# A nanobody interface with ribosomal protein uS17

The target was small ribosomal subunit protein uS17 from Acidithiobacillus ferrooxidans.

Target sequence: MTEAKNPRSLVGTVVSNLMDKSIVVNVERRIQHPLYKKYIRRSKKFHAHDAENICHIGDIVKIEECRPLSKTKSWRLVSVLAEGVIEGDNA

Starting nanobody, numbered sequentially along the chain: EVQLVESGGGLVQPGGSLTLSCAASGFTISDRHMAWYRQAPGKKRELVAFIEDGGQTTYMDSVKGRFTISRDNAKNSVYLQMNSLRAEDTAVYYCAAYDLSVPENSWGQGTLVTVSS

Co-folded model of the target and the binder:
């Protein structure tokens, strides 16, 4: 057990799954500007490990901070919260 | 039993606006992620907007700036405000509730939105 004891988690949209076992997740948050007291949008891309290659572009995912897996990858997939495209019957 | 009932669809001209509603019964939405999907004829159902239980929102790129998802936990309802509608927005719109235990069975019957001049 080498994971962080209180891992930070984030929710975002998968924007890339081109690399094997890797995803890029765009996380957008609305924050109140400290000076102007109005909300602004802020986004950042995170590289995360997807060990089973289950994510597709457009999926809403939860990722959590983990022990660094590579120079740019300190996050791992926790779960897919919403599929971007539902496979199944045409309705 | 869990039910989601969509309403508010209709025929609208390009550039017009509609507000869709989703009333939930059989469960409380306050601790659940909610979403709107849409399905055009002959296409797969695609995610349009997602709202977390804490209120953070995510949109598909083609609707950003035009659509707004919101929730009203007191009314146990989710809404989709659609502005600047385009012909490609024509679809049946579905509300979805996400639960780790019953994800697929939370679809409603949908509400049809037709954007045509």
């Amino acid at each position: 057990m080498t994971e962080a004891k209180n891992p930070r988690s984030l929710v975002g949209t998968v924007v890339s799954n081109l690399m094997d076992k890797s995803i890029v997740v765009n996380v957008e948050r609305r924050i109140q500007h400290p000076l102007y007291k109005k909300y602004i949008r802020r986004s950042k891309k995170f590289h995360a490990h997807d060990a089973e290659n289950i994510c597709h572009i457009g999926d809403i995912v939860k990722i959590e901070e983990c022990r660094p897996l590579s120079k740019t990858k300190s996050w791992r997939l926790v779960s897919v919260l919403a599929e971007g495209v539902i496979e199944g019957d045409n309705a | 039993e869990v039910q989601l009932v969509e309403s508010g669809g209709g025929l609208v001209q390009p550039g017009g606006s509609l507000t869709l509603s989703c009333a939930a019964s059989g469960f409380t939405i306050s601790d659940r992620h909610m979403a709107w999907y849409r399905q055009a004829p002959g296409k797969k159902r695609e995610l349009v907007a997602f709202i977390e239980d804490g209120g953070q929102t995510t949109y598909m790129d083609s609707v950003k700036g035009r659509f707004t998802i919101s929730r009203d936990n007191a009314k146990n309802s989710v809404y989709l405000q659609m502005n600047s509608l385009r012909a490609e927005d024509t679809a049946v719109y579905y509300c979805a509730a996400y639960d780790l235990s019953v994800p697929e069975n939370s679809w409603g019957q949908g509400t049809l939105v037709t954007v045509s001049s």

Every structure here was computed, and each swap's effect was inferred from the modelled interface rather than measured.

## The binder's CDR2 and CDR3

Our first mutant combined T58N in CDR2 with P103R in CDR3, and it was predicted to be beneficial. Asn58 rested against target Ile60, just as threonine had, while neither proline nor arginine at 103 kept a steady hold on the target. So the contacts did not explain the gain, and we could not credit either swap alone. Both went into the baseline, the best design so far.

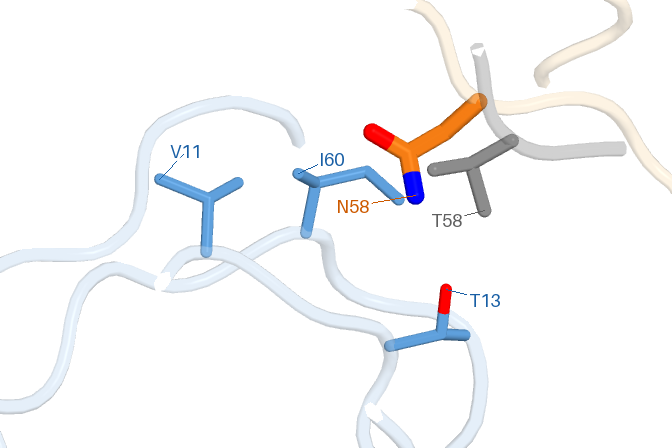
T58N near target Val11, Thr13 and Ile60, with the old side chain in gray, the new one in orange and target residues in blue. The close-ups each come from a single predicted structure, whose polar contacts are dashed; the discussion ignores those that don't recur across predictions.

Next came F50Y in CDR2, a large predicted loss. The binder's Phe50 had nestled against target Ile60, Leu81 and Ala82, a hydrophobic patch on the strands, and with tyrosine the nanobody could not be placed reliably. Why should one hydroxyl matter so much? Perhaps it was crowded, or cut off from water without a hydrogen-bond partner. Phe50 stayed.

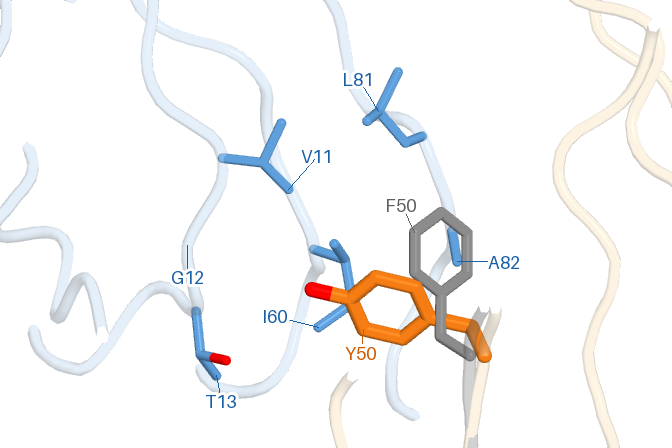
F50Y laid onto the earlier design's pose, with target Val11, Gly12, Thr13, Ile60, Leu81 and Ala82.

Over in CDR3, L100W was predicted to be neutral. Leu100 had only grazed target Leu81, and tryptophan found no lasting contact, although the binder's Leu47 picked up target Ala82. There was apparently little to lose at position 100, and the bigger ring added nothing. The baseline kept leucine.

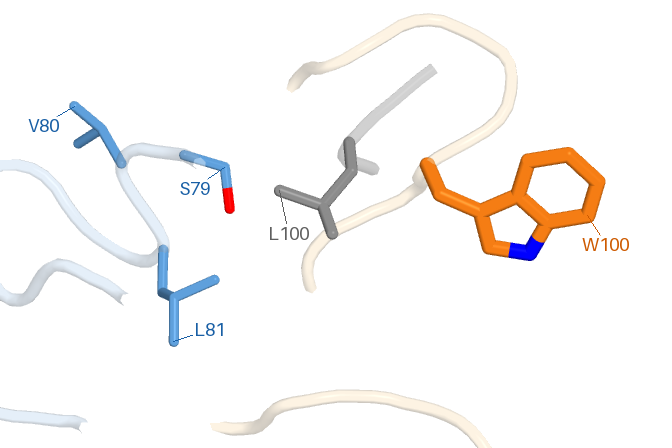
L100W beside target Ser79, Val80 and Leu81.

## Around target Leu81 and Ile60

The CDR1 swap H33L was expected to give a much weaker binder. His33 had leaned on target Leu81, and the leucine mutant had no convincing bound arrangement. You might think one leucine would welcome another, but hydrophobicity alone did not seem to be enough. The flat ring or polar atoms of histidine may have mattered, and His33 remained.

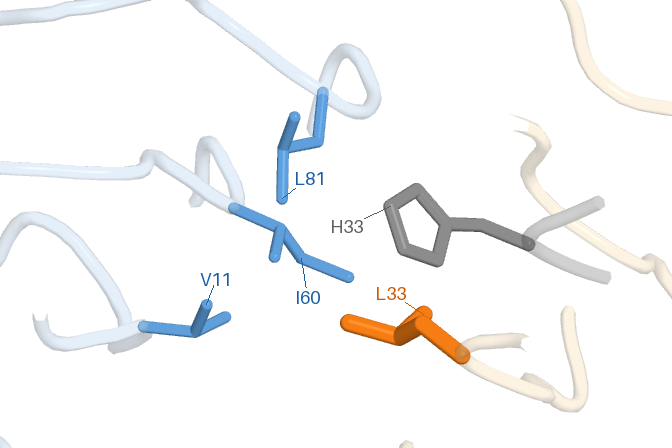
H33L with target Val11, Ile60 and Leu81.

With L100M, the prediction hardly moved. The binder's methionine brushed target Ser79 and Leu81, where leucine had brushed Leu81 alone. A flexible chain could reach a little farther, but such glancing contact presumably buried too little surface to count. The swap was not carried forward.

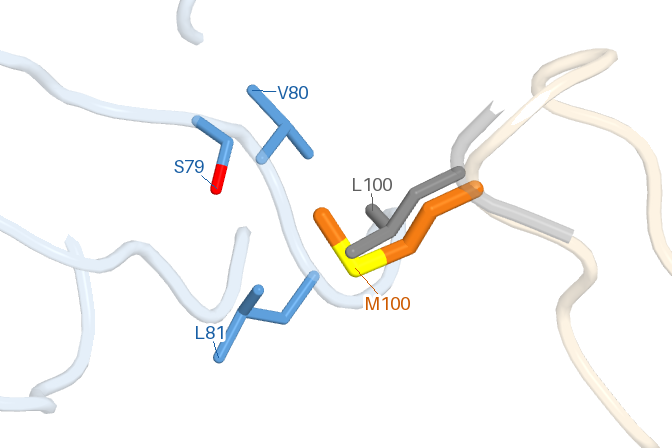
L100M alongside target Ser79, Val80 and Leu81.

F50W and Y98L arrived together and were predicted to be strongly deleterious. In the baseline, Phe50 covered the hydrophobic patch, and Tyr98 in CDR3 lightly touched target Val80 and Leu81. The mutant's position on the target was too uncertain for us to read contacts. A bulkier ring at 50, the missing ring at 98, or both could have been responsible. Neither swap was kept.

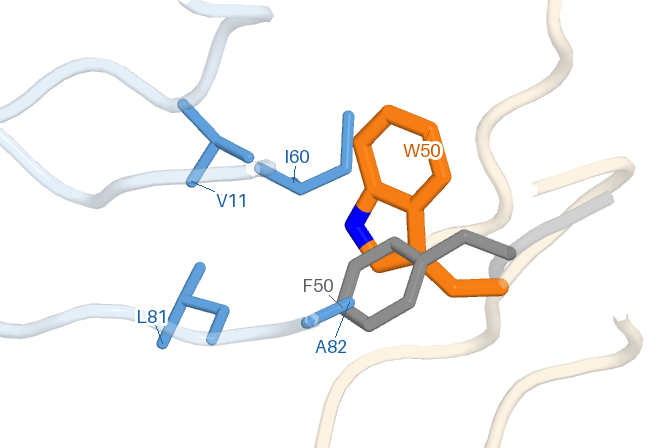
The F50W swap among target Val11, Ile60, Leu81 and Ala82.

What about F50L on its own? That was also a large predicted loss, and no dependable complex emerged. Leucine preserved the oily character of the binder's Phe50, but it was smaller and branched. A reasonable inference was that spanning target Ile60, Leu81 and Ala82 took the broad face of a ring. The baseline stood.

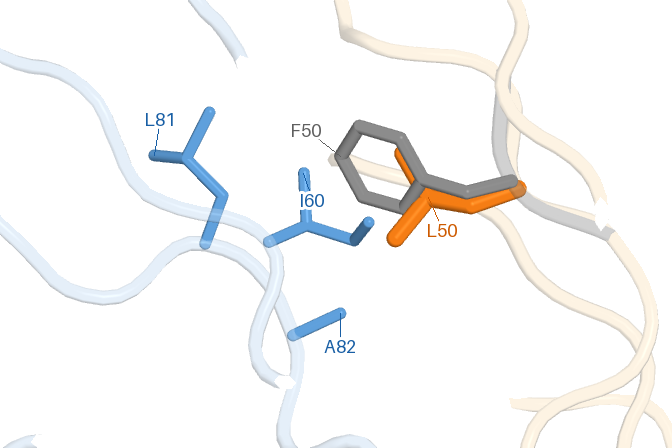
F50L superimposed on the earlier design's pose, with target Ile60, Leu81 and Ala82.

Farther along CDR2, N58F came out neutral in the prediction. Phe58 kept the contact with target Ile60 and extended to Val11, while the binder's Leu47 gained target Ala82. Notice that added contact did not guarantee a better design. The extra nonpolar packing may simply have offset the loss of a polar group. Asn58 was retained.

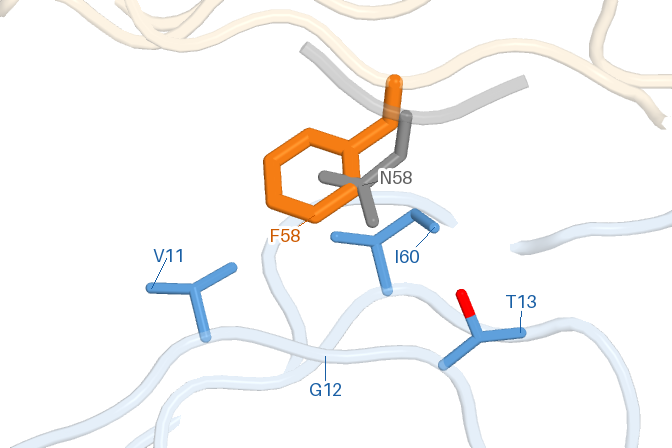
N58F next to target Val11, Gly12, Thr13 and Ile60.

The F50M mutant was expected to be a far weaker binder. Where phenylalanine had sat against target Ile60, Leu81 and Ala82, methionine left the docking unresolved. Methionine can mold itself to many hydrophobic sites, so this suggested that the patch preferred a rigid, flat partner. The baseline was unchanged.

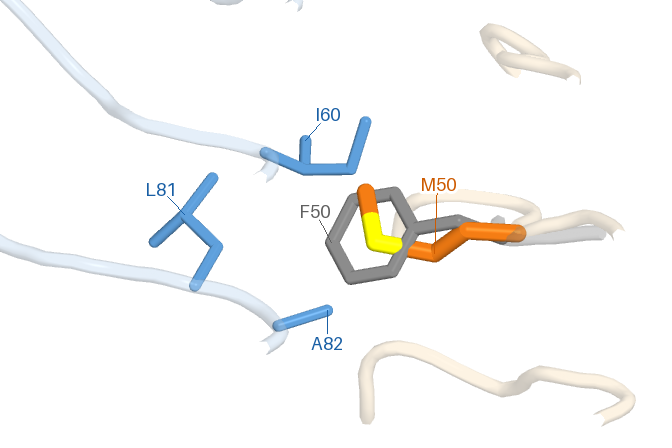
F50M facing target Ile60, Leu81 and Ala82.

## The binder's loops along the target strands

Back in CDR1, H33Y brought a predicted gain. Tyr33 lay against target Leu81 as histidine had, and the new contacts appeared elsewhere. The binder's Leu47 met target Ala82, Tyr98 formed a hydrogen bond to target Ser79, and Arg103 formed one to the backbone of target Val78. The larger ring may have settled the nanobody so that CDR3 could engage that strand. This mutant became the baseline.

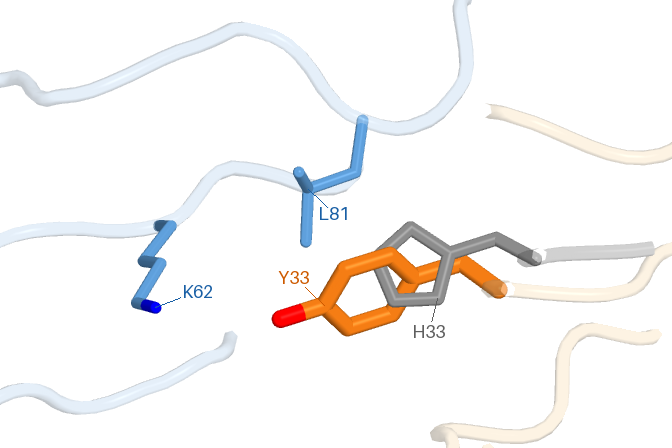
H33Y with target Lys62 and Leu81.

The pair Y33I and L100V was predicted to be highly deleterious. Tyr33 had pressed on target Leu81, and Leu100 had skimmed Lys62, Ser79 and Leu81. With both replaced, there was no trustworthy placement. Losing the ring at 33 was the likelier cause, given H33L and the earlier tolerance at 100, but this mutant did not separate the swaps. Both were dropped.

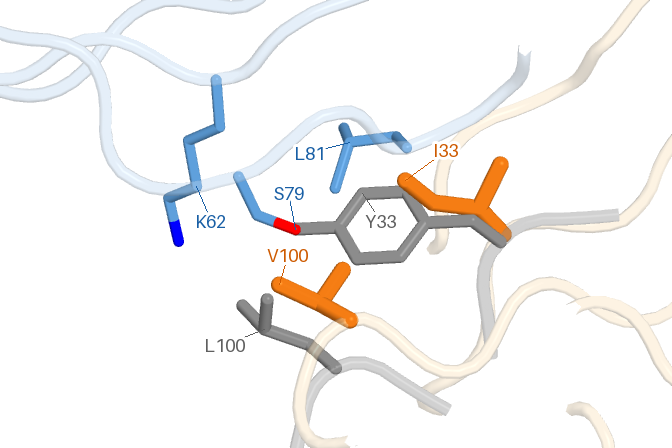
Y33I and L100V laid onto the earlier design's pose, near target Lys62, Ser79 and Leu81.

Then came N58Y, which was expected to make a stronger binder. Asparagine had contacted target Ile60, whereas tyrosine lay across Ile60 and Val11 and hydrogen-bonded to the Val11 backbone. Recall that phenylalanine had reached the same residues with no predicted benefit. That pointed to the hydroxyl as the useful addition, though the two swaps were made on different baselines. Tyr58 was carried forward.

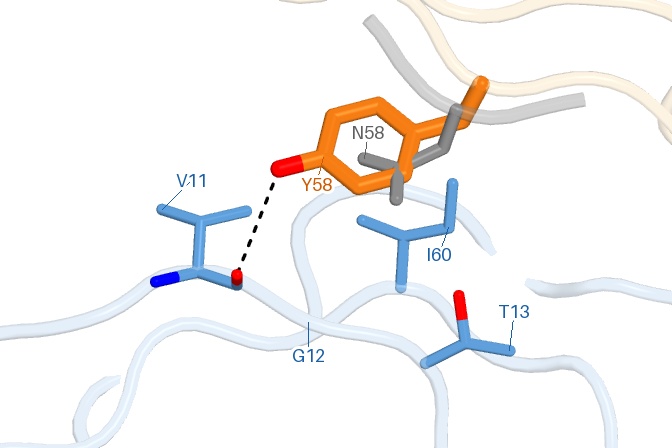
N58Y beside target Val11, Gly12, Thr13 and Ile60.

## CDR3 and the strand around target Ser79

Reversing a charge with R103E produced a large predicted loss. Arg103 had hydrogen-bonded to the backbone of target Val78, while glutamate merely grazed Ser79. The binder's Tyr98 also traded its bond to target Ser79 for one to the Val80 backbone. Arginine can donate a hydrogen bond to a backbone carbonyl and a charged glutamate cannot, which plausibly explained why the loop lost its footing. The baseline kept Arg103.

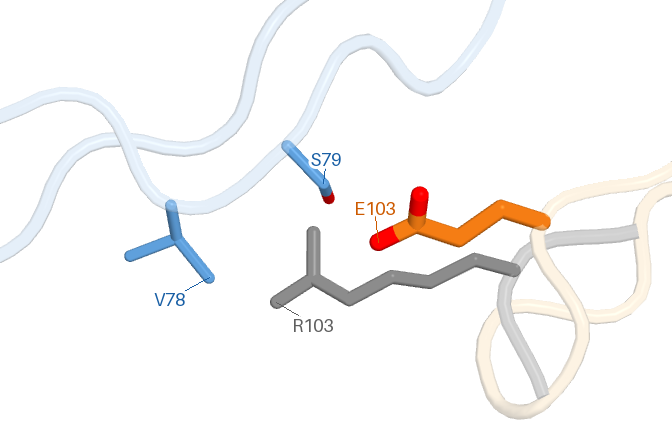
R103E near target Val78 and Ser79.

L100F was predicted to be deleterious. The binder's leucine had made light contact with target Lys62, Ser79 and Leu81, and phenylalanine retained only the touch on Leu81. Once again Tyr98 switched from target Ser79 to the Val80 backbone. Size alone was a poor explanation, since tryptophan had been neutral. But that was before the Ser79 bond had formed, so the loop may now have had more to lose. Leu100 stayed.

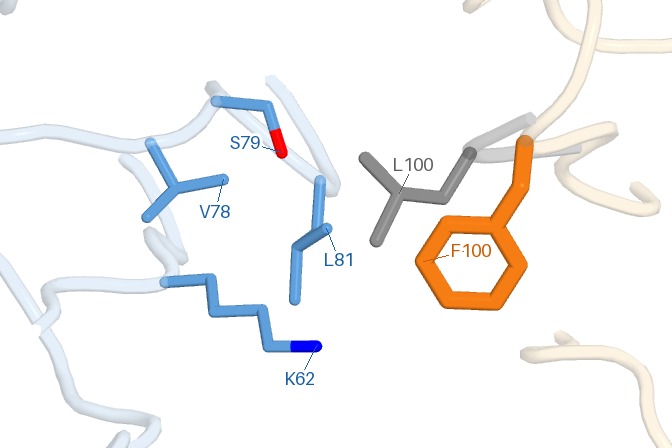
L100F with target Lys62, Val78, Ser79 and Leu81.

With Y98F, we had a mutant expected to be a weaker binder. The ring still rested on target Leu81, but without the hydroxyl there was no hydrogen bond to Ser79. The binder's Arg103 also let go of the target Val78 backbone. These CDR3 bonds seemed to support each other, with the tyrosine helping to hold the loop in place. The swap was set aside.

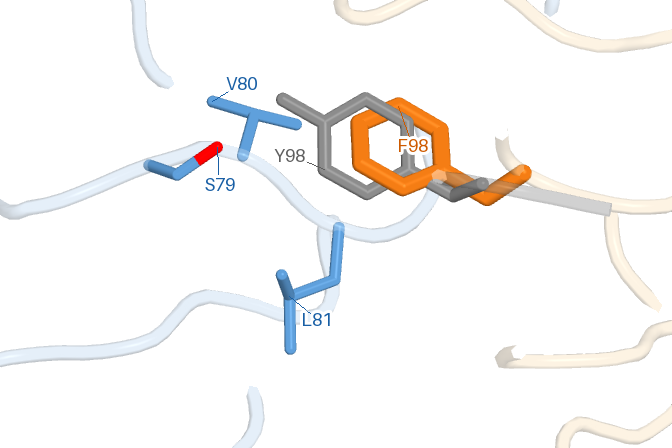
Y98F alongside target Ser79, Val80 and Leu81.

At the same position, Y98H was predicted to be strongly deleterious. Histidine lost the bond to target Ser79 and only skimmed Val80 and Leu81. The binder's Leu47 came away from target Ala82, and Arg103 from Val78. A new salt bridge between binder Lys64 and target Glu28 did not compensate. The shorter ring probably could supply neither tyrosine's reach nor its packing, so Tyr98 remained.

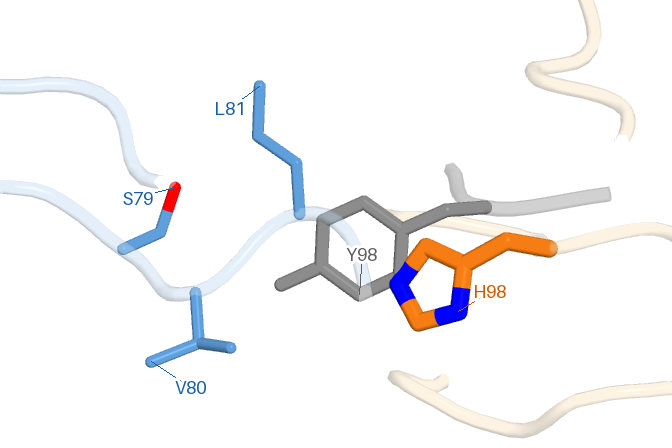
Y98H next to target Ser79, Val80 and Leu81.

## The hydrophobic patch opposite CDR2

Two CDR2 swaps, F50M and Q56Y, together gave a large predicted loss. Phe50 had covered target Ile60, Leu81 and Ala82, Gln56 had no consistent partner, and the mutant could not be docked with confidence. F50M had fared just as poorly alone and was the natural suspect. All we learned about Tyr56 was that it did not rescue the design, and neither swap was adopted.

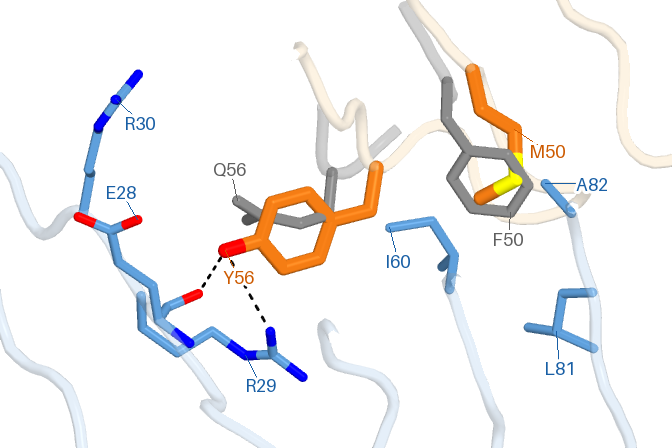
F50M and Q56Y with target Glu28, Arg29, Arg30, Ile60, Leu81 and Ala82.

F50W, this time alone, was expected to yield a weaker binder. Tryptophan kept phenylalanine's contacts with target Ile60, Leu81 and Ala82 and added Val11. Around it, however, the binder's Leu47 lost target Ala82, Glu52 lost Val11, and Tyr98 lost its bond to Ser79. The larger ring seemed to fit only at its neighbors' expense. The loss was milder than with Y98L alongside, although the baseline had also changed since then. Phe50 was retained.

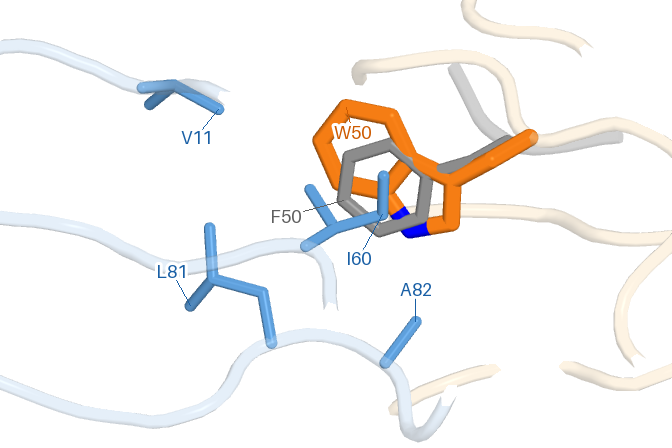
F50W amid target Val11, Ile60, Leu81 and Ala82.

Combining Y33D with F50M was predicted to be severely deleterious. Both original rings had contacted target Leu81, and without them no credible binding geometry emerged. Aspartate would have put a charge beside a hydrophobic side chain, but F50M alone might have accounted for the result. The baseline stayed as it was.

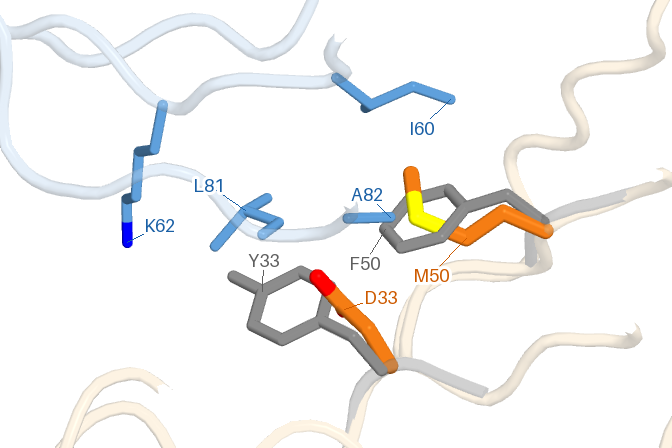
Y33D and F50M superimposed on the earlier design's pose, with target Ile60, Lys62, Leu81 and Ala82.

## The whole interface

The best design overall was the baseline established by N58Y, which differed from the start by H33Y, T58Y and P103R. It was expected to be a much stronger binder than the starting nanobody, with moderate confidence in the modelled interface.

Final sequence: EVQLVESGGGLVQPGGSLTLSCAASGFTISDRYMAWYRQAPGKKRELVAFIEDGGQTYYMDSVKGRFTISRDNAKNSVYLQMNSLRAEDTAVYYCAAYDLSVRENSWGQGTLVTVSS

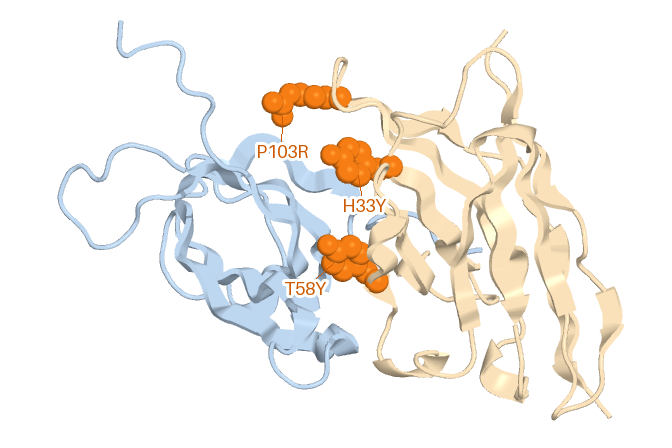
The whole final complex, with the target in pale blue, the binder in pale orange and side chains that differ from the start as orange spheres.

So what did this target want from a binder? The predictions favored aromatic rings over its hydrophobic strands. Phe50, on target Ile60, Leu81 and Ala82, outperformed every replacement tried, and tyrosine was the preferred residue at 33, against Leu81. Around that core, they favored side chains able to donate hydrogen bonds: Tyr58 to the target Val11 backbone, Tyr98 to Ser79, and Arg103 to the Val78 backbone.

The nanobody's framework held the target's C-terminal tail. Binder Arg45 and Leu47 paired backbone to backbone with target Ile86 and Gly84, while Tyr37 and Gln39 bonded to the backbones of target Glu83 and Asp89. Binder Lys44 formed a salt bridge with target Glu87, and Tyr37 and Trp107 lay against Ile86. These positions were never swapped, so their side-chain preferences remained untested.

As for what to avoid, the predictions argued against aliphatic residues at binder positions 33 and 50, a hydroxyl or larger ring at 50, a shorter or hydroxyl-free ring at 98, and a negative charge at 103. Extra bulk at 100 brought no benefit. They favored well-fitted rings on the hydrophobic patch, with the surrounding hydrogen bonds left intact.